The target was a Knr4/Smi1-like domain-containing protein from Helicobacter pylori. Its site was formed mostly by loops, in which aromatic side chains lay among acidic and basic ones, and the binder was a 115-residue nanobody (VHH). Binding was never measured; all structures and outcomes described here came from computational prediction.

Target sequence: METIPTNSELNWEFVEPLNEKALSGLEDQLKMGLSDAFKDFIKRSNYGFSQWRSFMVGNKSYTFKHVLNFNLEGKGLFIDFMKSLKEWLKPEEIIFANDGYGGYYLLNTASGVALFLDTDDGSKHALLHLKMFLKKLESRG

Starting nanobody, numbered sequentially rather than by an antibody scheme: QLQLVESGGGLVQAGGSMRLSCAASRNVGNYLMGWHRQAPGKQRELVAKIEDDDTYYADSVKGRFTISRDNTKNTVYLQMNSLKVEDTAVYYCAALGPRNYDLYWGQGTQVTVSS

Modelled complex:
Amino acid sequence: METIPTNSELNWEFVEPLNEKALSGLEDQLKMGLSDAFKDFIKRSNYGFSQWRSFMVGNKSYTFKHVLNFNLEGKGLFIDFMKSLKEWLKPEEIIFANDGYGGYYLLNTASGVALFLDTDDGSKHALLHLKMFLKKLESRG
Amino acid sequence: QLQLVESGGGLVQAGGSMRLSCAASRNVGNYLMGWHRQAPGKQRELVAKIEDDDTYYADSVKGRFTISRDNTKNTVYLQMNSLKVEDTAVYYCAALGPRNYDLYWGQGTQVTVSS
């Protein structure tokens, strides 16, 4: 007997849905527009865990814990991470997820490139453009 | 492998109460545990979750549903009060492991709320 029921194409688990006004409130606070691709991603994945918890970019393996919480109240709030890690970020960069070990996934909102920030040494690594990055997270291939 | 078995579902009239149980095959005290539900024609949605001492409830059930756990029995509960017809769904227990985030699902239990 299968150990996992296959009743839908769920790419994100333990998701806390966004309140209707959350993203417009955040765009106002950040004084920047977020792409439709990014907003659609957050709507389906907010504060959720990837079905595929590890993935490869080139020869490097990356671990994914979960997307930050883009609601305006609760735990793990995106806005709190933006404040606490501000000195690590360029003005066009936002944090959207973490790996649970001091690593963070960033989006460069100007270029559309996802990056990985390692807070142990402050290094940043370009990964993929957002749509391709999300494809890696949401399917095995 | 961790196995999860739900029980307690069935038919209940609106305004009534029901308690679901999720028995785990081993200790899950450090797991993220949750209840999801899927109504006909809708996507599966998180209803409640418990991680350490922290709980979360969907807005549609807040104040009516309570998640709790008994780690001595490896069991997670969902107490559902003031049930409404829109609570009708298959309810699934889920567990997410603490180290490698392995995800486990139960088989689901049907809850039907009649008016």
């Amino acid at each position: 007997m299968e150990t996992i029921p296959t009743n839908s194409e769920l790419n994100w688990e333990f998701v806390e849905p966004l309140n209707e006004k959350a993203l417009s409130g955040l765009e106002d606070q950040l004084k920047m527009g977020l792409s439709d691709a990014f907003k659609d991603f957050i709507k389906r994945s907010n504060y959720g865990f990837s079905q595929w918890r590890s993935f490869m970019v080139g020869n490097k393996s990356y671990t994914f814990k979960h997307v930050l919480n883009f609601n305006l109240e609760g735990k793990g709030l995106f806005i709190d991470f933006m404040k606490s890690l501000k000195e690590w970020l360029k003005p066009e960069e936002i944090i959207f997820a973490n790996d649970g070990y001091g690593g963070y996934y960033l989006l460069n909102t100007a270029s559309g490139v996802a990056l990985f920030l390692d807070t142990d040494d402050g290094s940043k690594h370009a990964l993929l453009h957002l749509k391709m990055f999300l494809k890696k997270l949401e399917s095995r291939g | 492998q961790l196995q999860l078995v739900e029980s307690g579902g069935g038919l209940v009239q609106a305004g009534g109460s029901m308690r679901l149980s999720c028995a785990a095959s081993r200790n899950v005290g450090n797991y993220l545990m949750g209840w999801h539900r899927q109504a006909p024609g809708k996507q599966r949605e998180l209803v409640a979750k418990i991680e350490d001492d922290d709980t979360y409830y969907a807005d549609s059930v807040k104040g009516r549903f309570t998640i709790s756990r008994d780690n001595t029995k490896n069991t997670v509960y969902l107490q559902m009060n003031s049930l409404k017809v829109e609570d009708t769904a298959v309810y699934y227990c889920a567990a997410l492991g603490p180290r490698n985030y392995d995800l486990y699902w139960g088989q689901g239990t049907q809850v039907t709320v009649s008016s």

In step 1, the L96→W variant was predicted to bind far worse than the starting design and was dropped. L96, in CDR3, had rested against target F14 and F49, whereas with tryptophan the binder could not be placed reliably. The indole was probably too large for the space beside these rings.

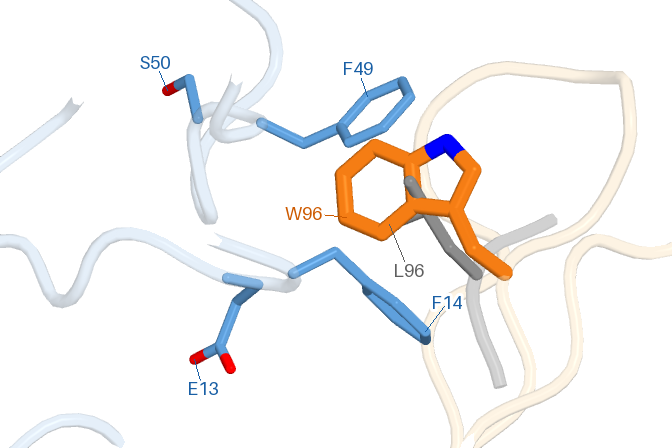
L96→W beside target E13, F14, F49 and S50, with the old side chain in gray, the new one in orange and target residues in blue. In every panel, a dashed line is a polar contact in that particular model; the discussion ignores those that don't recur across predictions.

Carrying Y56→K in CDR2 and N100→D in CDR3, the binder of step 2 was predicted to be much weaker than the running best. Y56 had lain against target E16, and N100 had grazed target R53. Although both new charges complemented those neighbors, no dependable complex emerged, and the effects of the two replacements could not be separated.

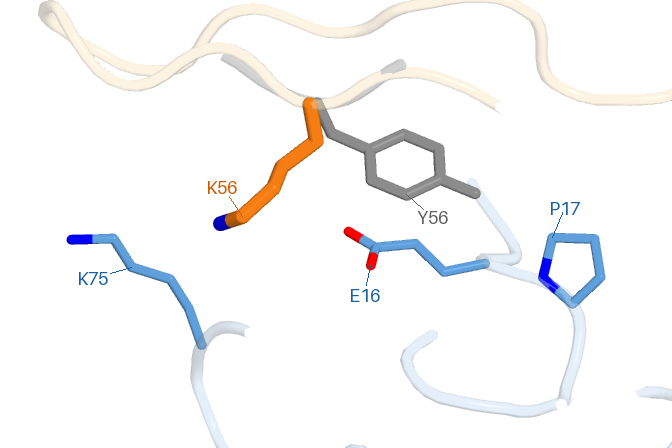
Y56→K near target E16, P17 and K75, with the variant superimposed on the earlier pose.

The Y56→H variant of step 3 was also computed to be a far weaker binder than the running best. Its position on the target was uncertain, suggesting that the smaller, more polar imidazole could not substitute for the tyrosine ring against target E16.

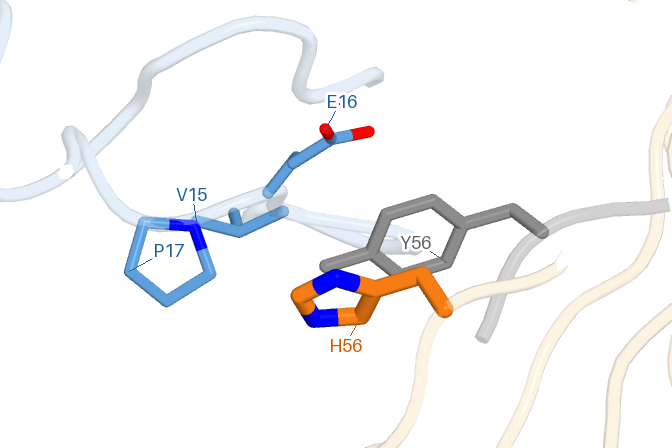
Y56→H beside target V15, E16 and P17.

Step 4 combined D54→Y and Y56→N in CDR2, lowered predicted binding and was discarded. D54 had formed a salt bridge with target K75; Y54 instead lay against target E16 and hydrogen-bonded to it, while N56 only brushed target E16 and P17. The binder shifted, bringing its E51 and D52 against target K75 and giving E51 a hydrogen bond to target Y47. These gains apparently did not offset the loss of the salt bridge and the ring at position 56.

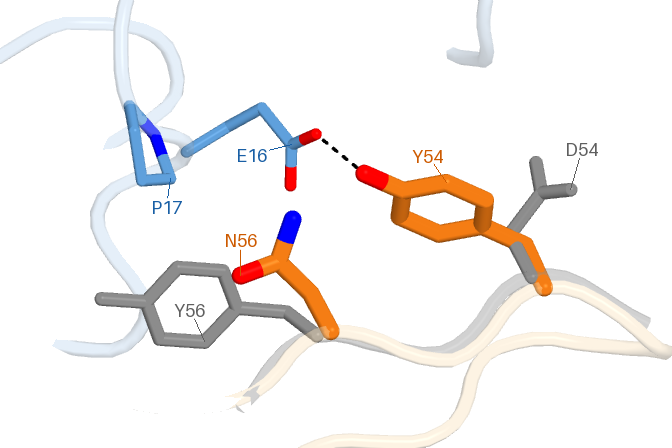
D54→Y and Y56→N near target E16 and P17, with the earlier binder superimposed on the new pose.

With L103→R in CDR3, the binder of step 5 was predicted to be stronger and became the running best. Leucine had simply touched target E13. Arginine kept that contact, added a salt bridge to E13, and reached target Q51, hydrogen-bonding to the backbone there and at S50. Binder W105 also gained a hydrogen bond to E13. A long cationic side chain seemed well suited to this patch of carboxylate and backbone acceptors.

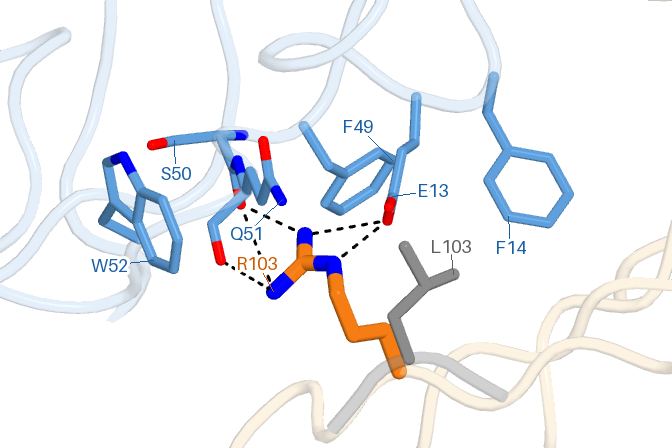
L103→R among target E13, F14, F49, S50, Q51 and W52.

In step 6, the G34→F variant was modelled as a much weaker binder than the running best. G34, in CDR1, had made only glancing contact with target F14, and phenylalanine left the binder without a well-defined placement. The absence of a side chain may have been what made room for the target's ring.

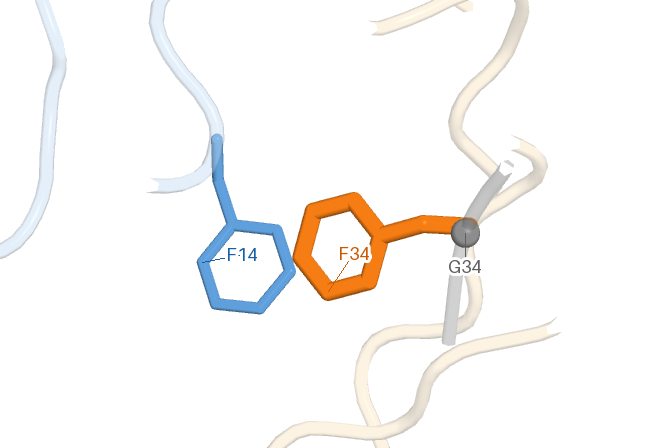
G34→F next to target F14.

Step 7 introduced A94→F and R99→F in CDR3; the variant was predicted to bind far worse and was set aside. A94 had sat against target F14, and R99 had made a backbone hydrogen bond to target Y101. No credible arrangement was found for the variant. Crowding of F14 was a plausible cause, although neither replacement was tested alone.

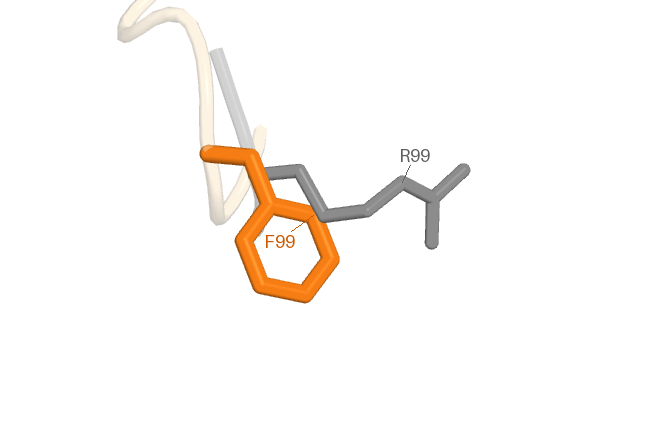
R99→F with the variant superimposed on the earlier pose and no target residue near enough to be drawn.

Carrying D54→Y and N100→Y, the binder of step 8 was expected to be stronger, and both replacements joined R103 in the running best. Position 54 exchanged its salt bridge with target K75 for packing against that lysine and a hydrogen bond to target E16. Position 100 kept its backbone hydrogen bond to target R53. The contacts pointed to Y54, whose ring and hydroxyl could serve different partners, but its contribution was not isolated. Unlike in step 4, it was here accompanied by Y56.

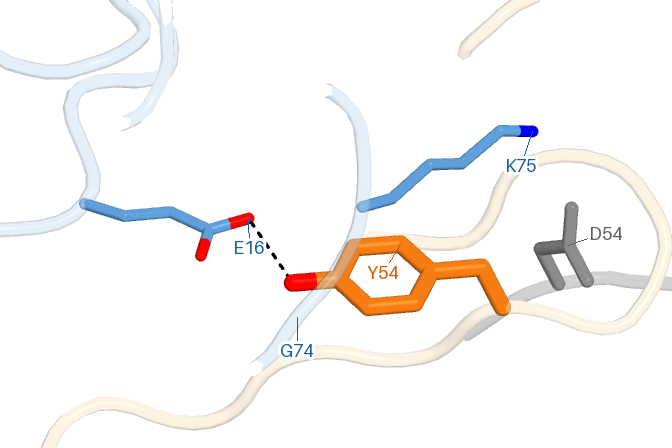
D54→Y beside target E16, G74 and K75.

The G34→I variant of step 9 was, by prediction, a far weaker binder than the running best. The light touch of glycine on target F14 gave way to an unresolved binding mode. A branched aliphatic group thus fared like phenylalanine, consistent with a shortage of space.

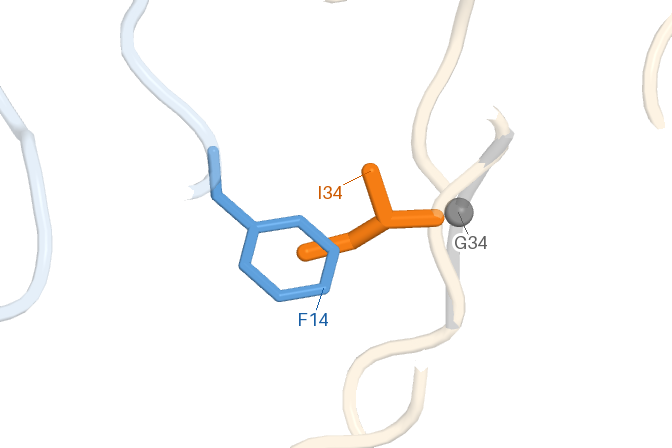
G34→I next to target F14, with the variant overlaid on the earlier pose.

In step 10, the variant with Y54→P and Y101→I was computed to bind far worse and was rejected. Proline kept neither of the tyrosine's contacts with target E16 and K75. Binder Y101, in CDR3, had lain against target K65, G100 and Y101 and hydrogen-bonded to the G100 backbone; isoleucine met target R53 instead. The binder moved, bringing its L96 onto target F14 and its Y100 onto target F49. Meanwhile, binder K49 lost its hydrogen bond to the target F14 backbone and its packing against E16, and binder R99 lost its bond to target Y101. Proline may have distorted CDR2, though either replacement could have contributed.

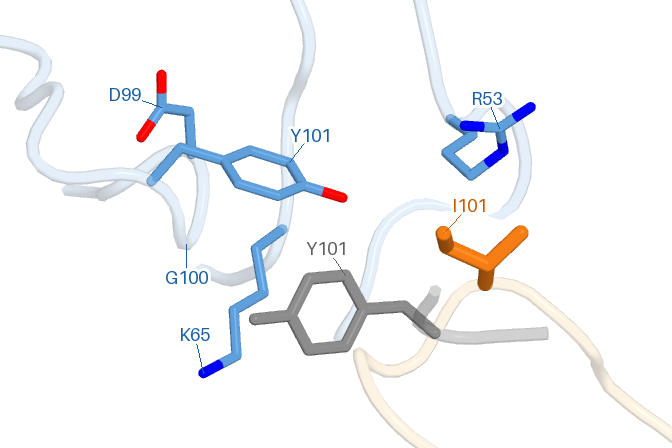
Y101→I near target R53, K65, D99, G100 and Y101.

With the reversion R103→L, the binder of step 11 was predicted to be weaker than the running best, so arginine was retained. Leucine still touched target E13 but lost the salt bridge and the contact with target Q51. The hydrogen bond from binder W105 to E13 also disappeared, as did packing between binder Y101 and target Y101. This mirrored step 5 and supported a role for the polar network around E13.

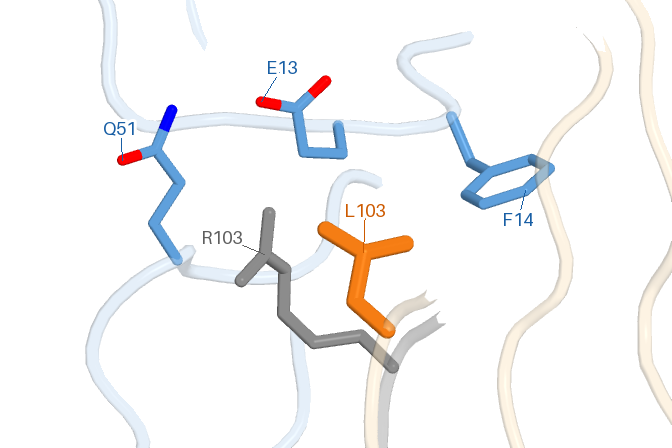
R103→L beside target E13, F14 and Q51.

The variant of step 12, bearing Y54→R and Y100→A, was modelled as a much weaker binder than the running best. Y54 had bridged target E16 and K75, and Y100 had made a backbone hydrogen bond to target R53, but the variant gave no trustworthy complex for comparison. Arginine might have been repelled by K75, or alanine might have altered the CDR3 loop.

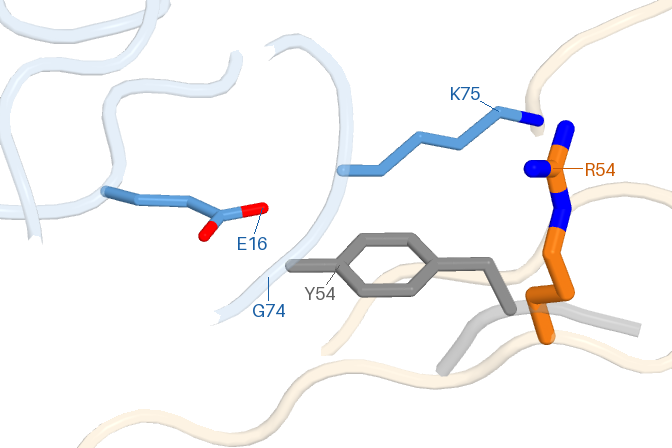
Y54→R near target E16, G74 and K75, with the variant overlaid on the earlier pose.

Step 13 paired G34→D with Y54→R; predicted binding fell sharply and the variant was dropped. Its docking was again uncertain. Besides removing the tyrosine that had engaged target E16 and K75, the pair would have put a carboxylate beside the nonpolar ring of target F14. Since Y54→R never appeared alone, its share of the loss remained unknown.

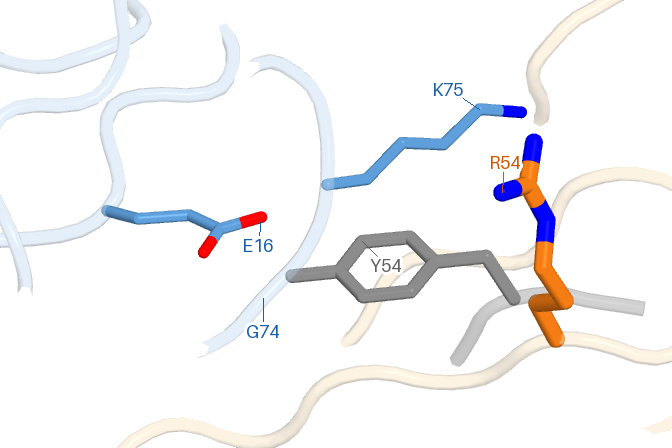
Y54→R and target E16, G74 and K75, with this variant placed on the earlier pose.

Carrying K49→L and Y101→K, the binder of step 14 was expected to be far weaker than the running best. K49, in CDR2, had contacted target F14 and E16, with a hydrogen bond to the backbone of the former and a salt bridge to the latter. A leucine side chain could form neither bond, while lysine at binder position 101 would have brought positive charge near target R53 and K65. Either might explain why no convincing placement was obtained.

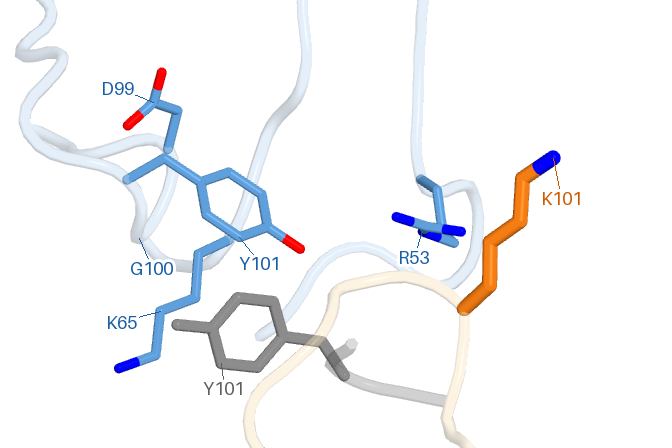
Y101→K near target R53, K65, D99, G100 and Y101, with the variant overlaid on the earlier pose.

In step 15, the Y101→S variant was about equal to the running best in predicted binding and was not adopted. Serine made no consistent contact where tyrosine had met target K65, G100 and Y101, and the backbone hydrogen bonds from binder R99 and Y100 to the target were lost as well. The contacts did not explain this tolerance. It suggested that the losses in steps 10 and 14 arose from the accompanying replacements, or from isoleucine and lysine themselves, rather than from removal of this tyrosine.

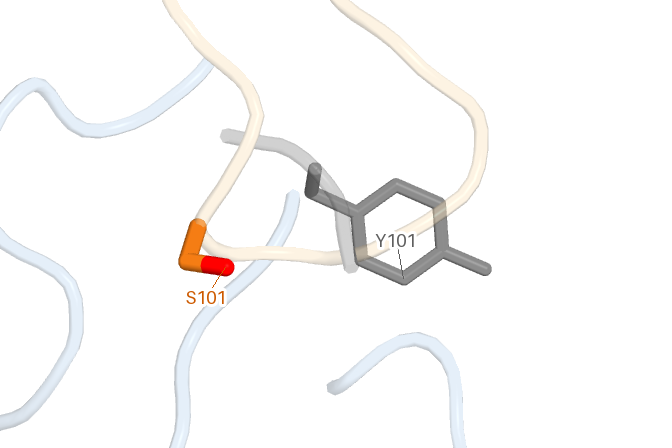
Y101→S with the earlier binder superimposed on the new pose and no target residue near enough to be drawn.

The best design overall was that of step 8, carrying D54→Y, N100→Y and L103→R. It was predicted to bind far better than the starting nanobody, and its interface was modelled with moderate confidence.

Final sequence: QLQLVESGGGLVQAGGSMRLSCAASRNVGNYLMGWHRQAPGKQRELVAKIEDDYTYYADSVKGRFTISRDNTKNTVYLQMNSLKVEDTAVYYCAALGPRYYDRYWGQGTQVTVSS

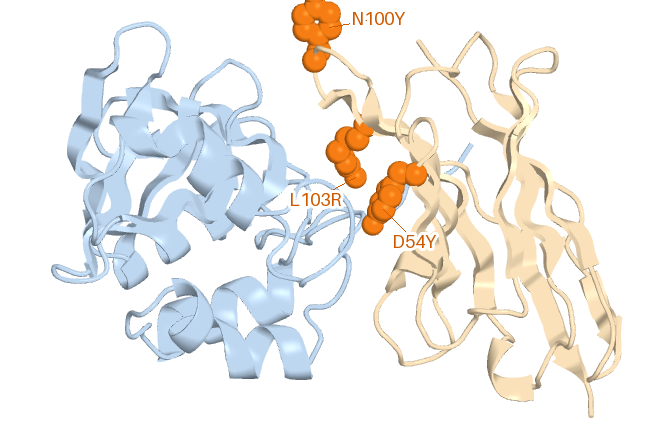
The final complex, with the target in pale blue, the binder in pale orange and side chains that differ from the start as orange spheres.

Taken together, the predictions favored a binder that fitted closely around target F14 and F49, using L32, H36, L46, A94 and L96, with glycine at position 34. Around this center they favored arginine at 103, alongside W105, to engage target E13; lysine at 49 and tyrosine at 56 against target E16; and tyrosine at 54 between target E16 and K75, with binder E51 supplying a salt bridge to K75. Support was most direct for R103, whereas K49, Y54 and Y100 were changed only in pairs, and binder position 101 tolerated serine despite the tyrosine's extensive contacts. The predictions argued against adding bulk near target F14, giving up the tyrosine at 56, and choosing a charged residue merely because an opposite charge lay nearby.